Student: A phenylalanine on one of the target's helices sits ringed by binder side chains. What surrounds it in this complex of a 91-residue minibinder with a sequence from Nocardia DNA-directed RNA polymerase subunit beta?

Target: MDNTQALQSRRDAVLELERRFYQVRCGLPAHIRPDWARIEFVVGSVGAVTMPAHIGAPVKVHLKERPHGRLGPIISHPRSKRWTFLVCPDLPGDQALFAELFRHNVTVAPCGSEIALPSPGASPVGYREWVYKPTDGFRPAGTEVIAAFRWCLSRQNPVTW

Starting binder: MGLSAEELAEIEREIQELARELQEILDSGLPEEEIRRIIERLKERIERARRGFHRAIMDSGDGGPSPAEFRERNAEAYLLIDKVFLKYLPR

Here is the predicted structure of the unmutated complex.
């Protein structure tokens, strides 16, 4: 076996180990895109709410600071400066809600969307990484993430003395 | 890797064409029941456009409009598509 084939075999094994971790430990129905050497899942039983990173940071803090608060998985997309919160999908199909989210550049991933997960051996330039790496299957409800977003918006009003 | 400029252009054409078609259907004067049936036949295209928009703003590469530029150019069309989806194709 030449060195190129041995190196590819090791990369494939590392990718499969990470894919299995996502699927088995985290409950993320992960698969590998062999053409891009990338681990993905398809939105369905797991949802995704994406927002600008500068909005996502205070949302993350608020979710953690709530009574009995837990963080779920959060992915950074450095090239687009966005964070994706993985959620239990429970948002109502409400046009006014979705229009409000869109105005703030907050996107709820449609069912069937492919979401890239941080993958071993990824390019160093602007690649995805965990803001909060999952260690179990916990995910907040989508409605909890949106409530945290709305709370953070309400705090942007200036306090005048 | 992200989406090529050609892939982004295809997504944009699909979004813009679909939005124009949906607007024509909504402005047709047809009974609400008939509009619903027509839109239900477009379900796969509507779903594909919604997923395509999401891919474009999340996964664009180096050769085409930035995610912000793509969003800005296609926001009105996407909002119409999303509105139609939520009204006629819930779940």
């Amino acid at each position: 076996m030449d060195n190129t084939q041995a190196l590819q075999s090791r990369r494939d094994a590392v990718l499969e180990l990470e894919r299995r971790f996502y699927q088995v430990r985290c409950g993320l129905p992960a698969h590998i895109r062999p053409d891009w050497a990338r681990i993905e899942f398809v939105v369905g039983s797991v949802g995704a709410v994406t927002m600008p990173a500068h909005i996502g940071a205070p949302v993350k803090v608020h979710l953690k600071e709530r009574p009995h608060g837990r963080l779920g998985p959060i992915i950074s997309h450095p090239r687009s400066k966005r964070w994706t919160f993985l959620v239990c999908p429970d948002l109502p199909g409400d046009q006014a809600l979705f229009a409000e989210l869109f105005r703030h550049n907050v996107t709820v991933a449609p069912c069937g969307s492919e979401i890239a997960l941080p993958s071993p051996g990824a390019s160093p330039v602007g690649y995805r990484e965990w803001v909060y790496k999952p260690t179990d299957g916990f995910r907040p409800a989508g409605t909890e993430v949106i409530a945290a977003f709305r709370w953070c918006l309400s705090r942007q009003n200036p306090v005048t003395w | 890797m992200g989406l090529s400029a050609e892939e982004l252009a295809e997504i944009e054409r699909e979004i813009q064409e679909l939005a124009r078609e949906l607007q024509e259907i909504l402005d047709s004067g047809l009974p609400e029941e008939e509009i619903r049936r027509i839109i239900e036949r477009l379900k796969e295209r509507i779903e594909r456009a919604r997923r395509g928009f999401h891919r474009a703003i999340m996964d664009s590469g180096d050769g085409g409009p930035s995610p912000a530029e793509f969003r800005e150019r296609n926001a009105e069309a996407y909002l119409l598509i999303d509105k139609v989806f939520l009204k006629y194709l819930p779940r």

Tutor: That is target Phe102, met by Phe53 from the binder's second helix and Arg71, Ala75, Tyr78 and Leu79 from its third. The second helix also lies against target Pro110, while the third reaches target Gln95 and Phe98. All these structures are computed models, and the binding outcomes are predictions drawn from them rather than measurements.

Student: Binder Leu79 rests against target Phe102. Is the target predicted to be bound less tightly after L79F?

Tutor: Yes, less tightly. The ring keeps that contact and adds target Ala99, but may be too bulky to fit well. The starting design remains the running best.

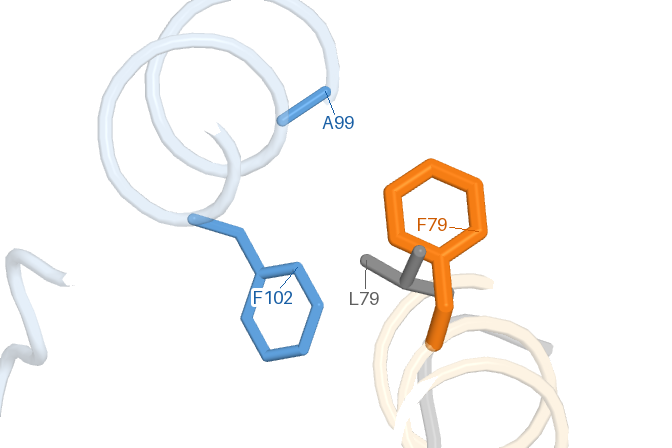
L79F is shown with the old side chain in gray, the new one in orange, and target Ala99 and Phe102 in blue. Here and below, any dashes link polar atoms that lie close in one sampled model; the text goes by what most predictions agree on, which may be fewer bonds.

Student: Binder Met58, in the second helix, touches target Thr50 and His77. How does M58T fare against the running best?

Tutor: About equally, by prediction. Threonine keeps target Thr50 and loses His77, suggesting that methionine's full reach is dispensable.

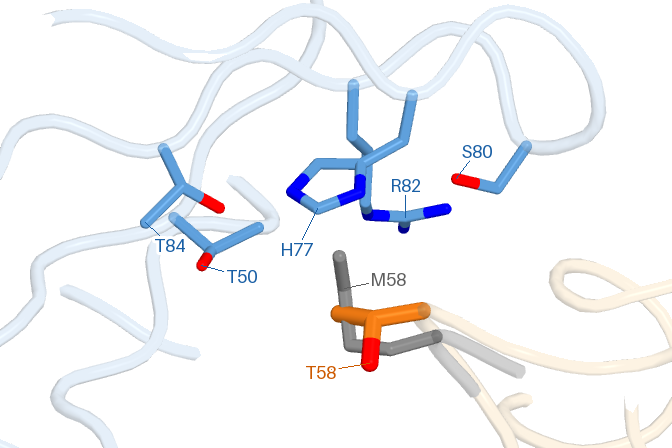
M58T is shown with target Thr50, His77, Ser80, Arg82 and Thr84.

Student: Would M58K, at that same spot, bind better or worse?

Tutor: Far worse in the prediction, with no reliable placement on the target. Lysine's charge may be unwelcome near target Arg82.

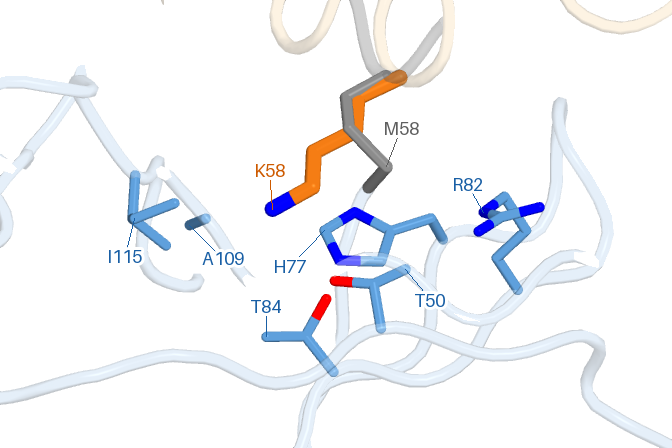
M58K is overlaid on the earlier design's pose, near target Thr50, His77 and Arg82.

Student: Binder Met1, in the opening loop, grazes target Trp36 and Arg38. Does M1A loosen predicted binding?

Tutor: No, it comes out about equally tight. Alanine just brushes target Tyr127, so this end probably contributes little.

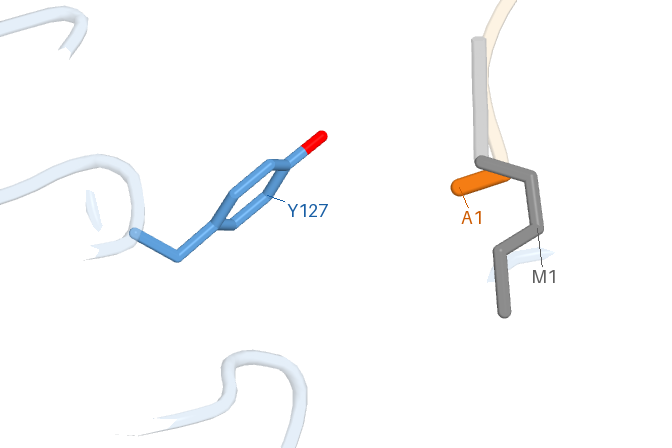
M1A is shown with target Tyr127.

Student: Binder Asp62, in a loop, only skims target Arg79. How does the D62E candidate fare?

Tutor: About equally in the model. The longer glutamate forms a salt bridge with that arginine, but exposure to water may limit its worth.

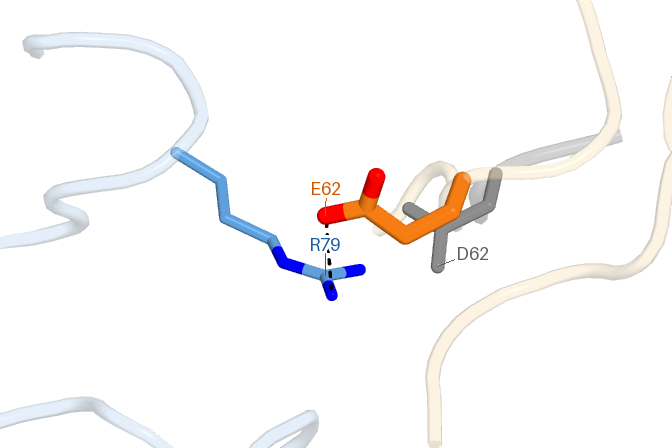
D62E is shown with target Arg79.

Student: Binder Lys83, in the third helix, lies against target Gln95. Would K83M bind better or worse?

Tutor: Neither; the prediction is about the same. Methionine keeps the contact, so the charge seems unnecessary.

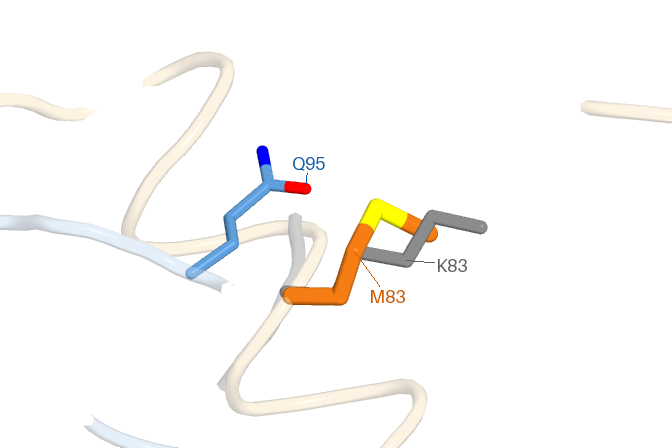
K83M is shown with target Gln95.

Student: Nearby, binder Leu86 touches target Gly93, Gln95 and Phe98. Is binding expected to weaken with K83W and L86I together?

Tutor: Yes, greatly. Tryptophan still meets target Gln95, while isoleucine loses it and keeps target Gly93 and Phe98. Either bulk or altered branching could be responsible, and this pair cannot separate them.

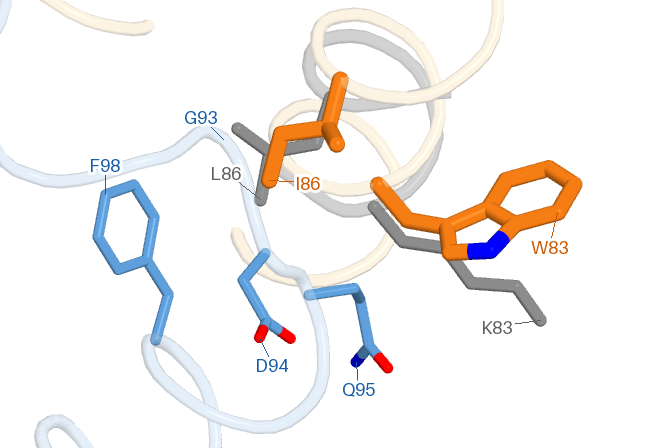
K83W and L86I are shown with target Gly93, Asp94, Gln95 and Phe98.

Student: Binder Arg50, in the second helix, leans on target Pro110. Binder Arg71 lies against target Phe102 and Asn105, hydrogen bonding to the former's backbone and to the latter. How does R50V with R71N fare?

Tutor: Far worse, by prediction, and no dependable bound arrangement emerges. The shorter side chains may fall short of their partners, though neither substitution can be blamed alone.

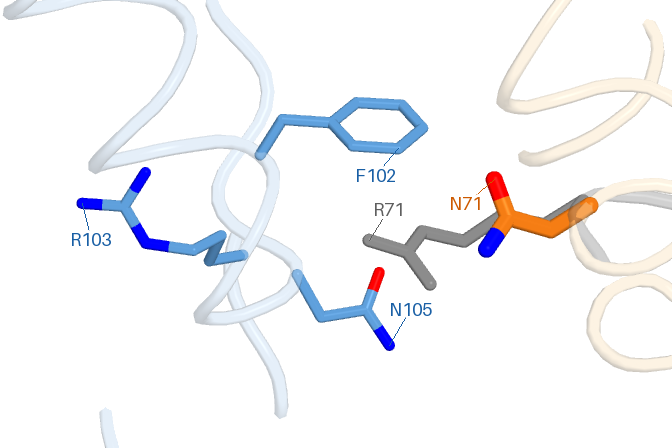
R71N is overlaid on the earlier design's pose, near target Phe102, Arg103 and Asn105.

Student: Back to binder Leu86, against target Gly93, Gln95 and Phe98. Would L86F bind better or worse?

Tutor: About the same in the model. The ring keeps those partners, so there seems to be room for it, although binder Ile57 loses touch with target Thr107.

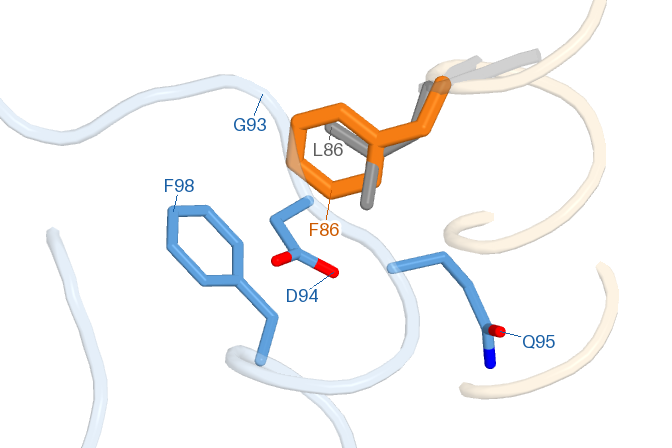
L86F is shown with target Gly93, Asp94, Gln95 and Phe98.

Student: Binder Ser60, in a loop, hardly reaches target Arg79. Is the target held less tightly after S60Q?

Tutor: No, about equally tightly, as computed. Glutamine also only grazes that arginine, probably too lightly to matter.

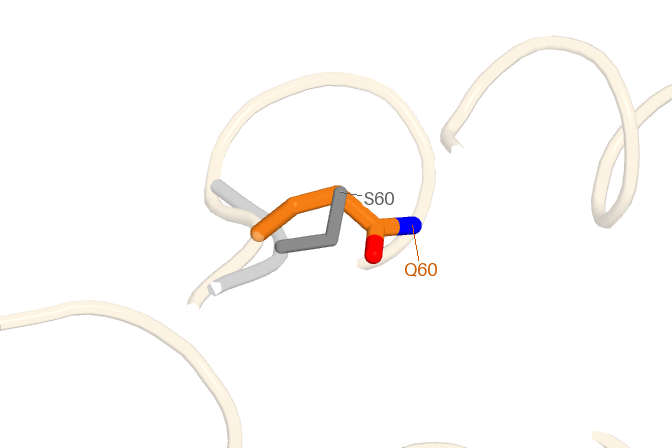
S60Q is shown with no target residue near enough to draw.

Student: Binder Phe53 sits against target Phe102. How does F53I fare?

Tutor: It is predicted to fare worse. Isoleucine makes no lasting target contact, suggesting that the ring's reach matters. Binder Ile57 also loses target Thr107, while binder Arg71 hydrogen bonds to that threonine and approaches the like charge of target Arg82.

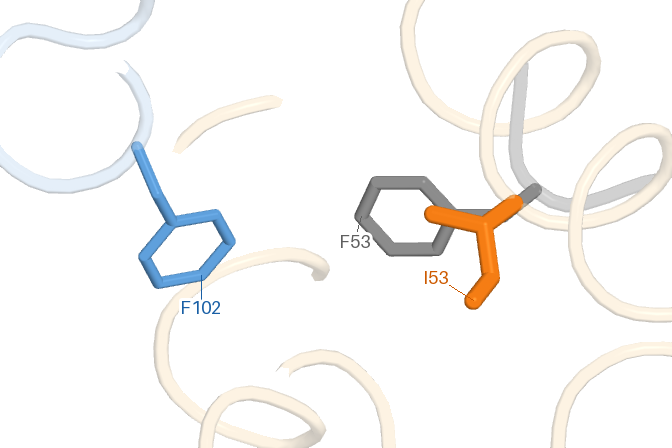
F53I is shown with target Phe102.

Student: Returning to binder Lys83, beside target Gln95, would K83N bind better or worse?

Tutor: Neither, by prediction. The contact stays, and a hydrogen bond involving backbone forms with that glutamine, without evident benefit.

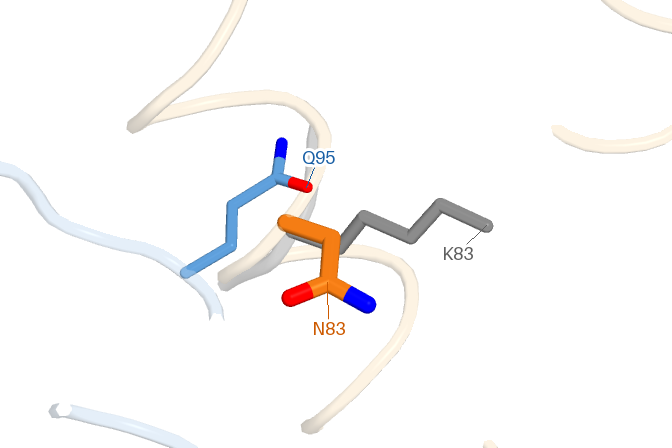
K83N is shown with target Gln95.

Student: Does K83R at that position weaken modelled binding?

Tutor: No, it stays about level. Arginine also lies along target Gln95, plausibly because it is long and flexible like lysine.

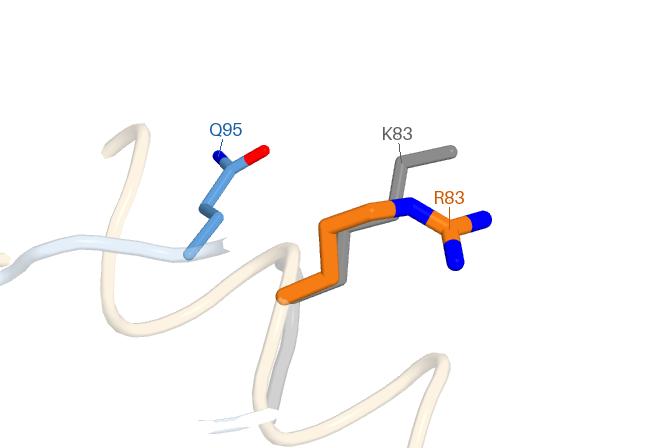
K83R is shown with target Gln95.

Student: And how does K83I fare there?

Tutor: Worse in the prediction. It still touches target Gln95, so the contacts don't explain the drop. Unlike methionine, asparagine and arginine, isoleucine branches right beside the backbone, which may suit this helical position poorly.

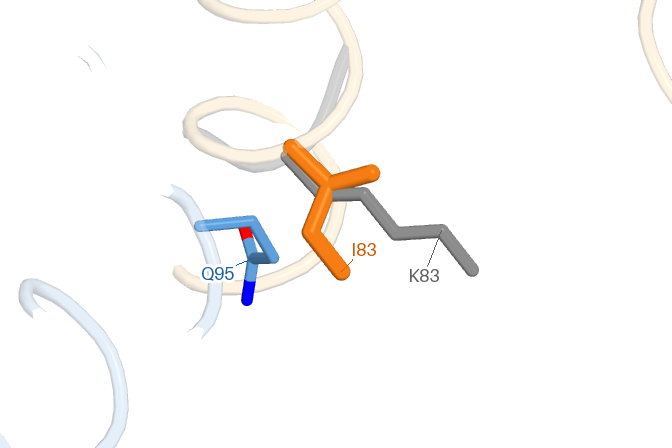
K83I is shown with target Gln95.

Student: Binder Arg50 rests on target Pro110. Would R50L bind better or worse than the running best?

Tutor: Worse, as modelled, so the starting design still stands. Leucine keeps the proline contact, but binder Ile57 loses target Thr107 and binder Arg71 nears the positive target Arg82. The interface may have shifted unfavorably.

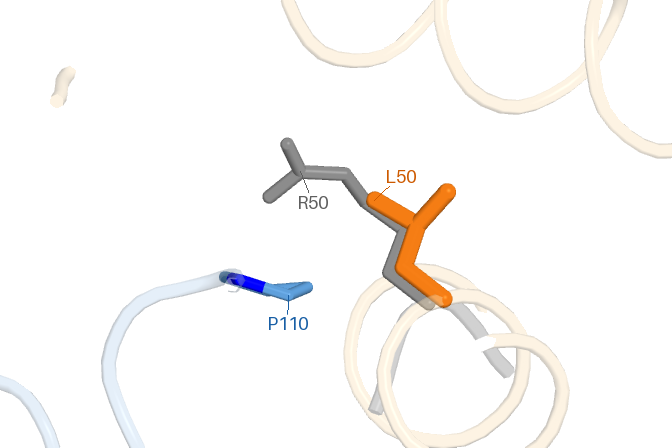
R50L is shown with target Pro110.

Student: Binder His54, in the second helix, touches target Ala109 and Pro110. Will the target be bound less tightly after H54F?

Tutor: No, more tightly, by prediction, and this candidate becomes the running best. Phenylalanine keeps those partners and adds target Thr50, Thr107, Ser113 and Ile115. A nonpolar ring probably fills this patch better than the more polar histidine. Binder Ser60 also gains a backbone hydrogen bond with target Arg79.

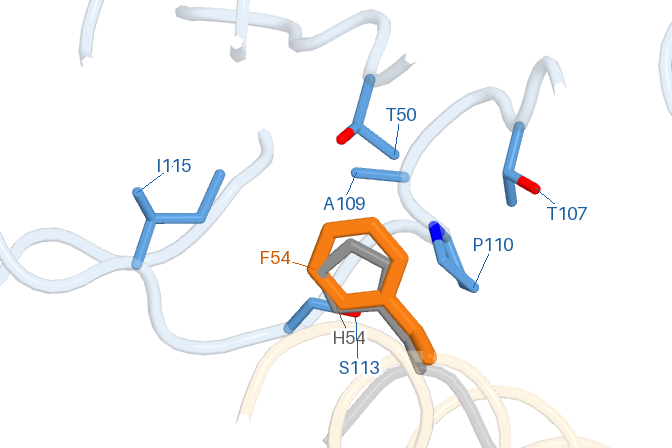
H54F is shown with target Thr50, Thr107, Ala109, Pro110, Ser113 and Ile115.

Student: Binder Asp82, in the third helix, just brushes target Phe98, and the binder's terminal Arg91 has no stable partner. How does adding D82M and R91Q to the H54F design fare?

Tutor: Better in the prediction, and both are kept. Methionine settles against target Phe98, as do binder Tyr78 and Leu79, while glutamine grazes target Gly93. Binder Phe54 loses target Thr50, binder Ser60 loses its hydrogen bond, and binder Lys83 stops packing against target Gln95. Nonpolar cover for target Phe98 plausibly explains the gain, but neither substitution is tested alone.

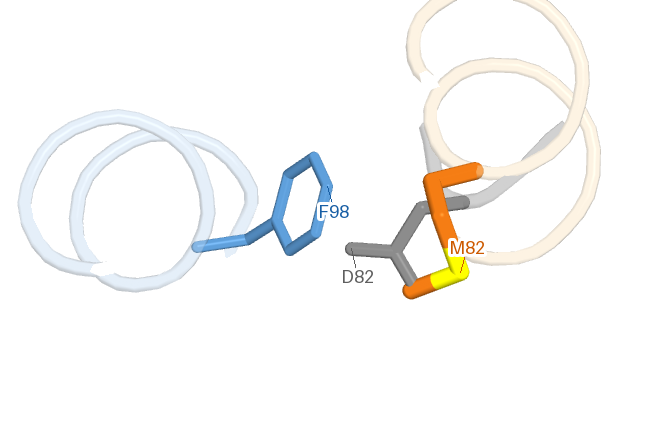
D82M is shown with target Phe98.

Student: Which design is best overall?

Tutor: The one carrying H54F, D82M and R91Q. It is predicted to bind far better than the start, with a confidently modelled interface.

Final binder: MGLSAEELAEIEREIQELARELQEILDSGLPEEEIRRIIERLKERIERARRGFFRAIMDSGDGGPSPAEFRERNAEAYLLIMKVFLKYLPQ

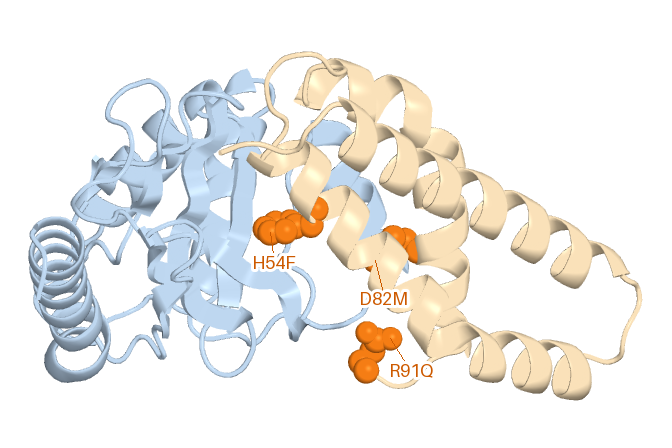
The final complex shows the target in pale blue, the binder in pale orange, and the H54F, D82M and R91Q side chains as orange spheres.

Student: What does this target want from a binder?

Tutor: The predictions favor well-fitted nonpolar packing. That means phenylalanine at binder position 54 against the target patch around Ala109, Pro110 and Ile115, and binder Phe53, Tyr78 and Leu79 around target Phe102. Target Phe98 is suited by leucine or phenylalanine at binder position 86, and probably methionine at 82, seen only alongside R91Q.

They also favor keeping binder Arg50 and, less certainly, the hydrogen-bonding Arg71. Binder position 58 accepts methionine or threonine, and 83 accepts lysine, methionine, asparagine or arginine, while the single loop substitutions make little difference. On the binder, the predictions argue against lysine at 58, isoleucine at 53 or 83, leucine at 50, phenylalanine at 79, and the pairs K83W with L86I and R50V with R71N.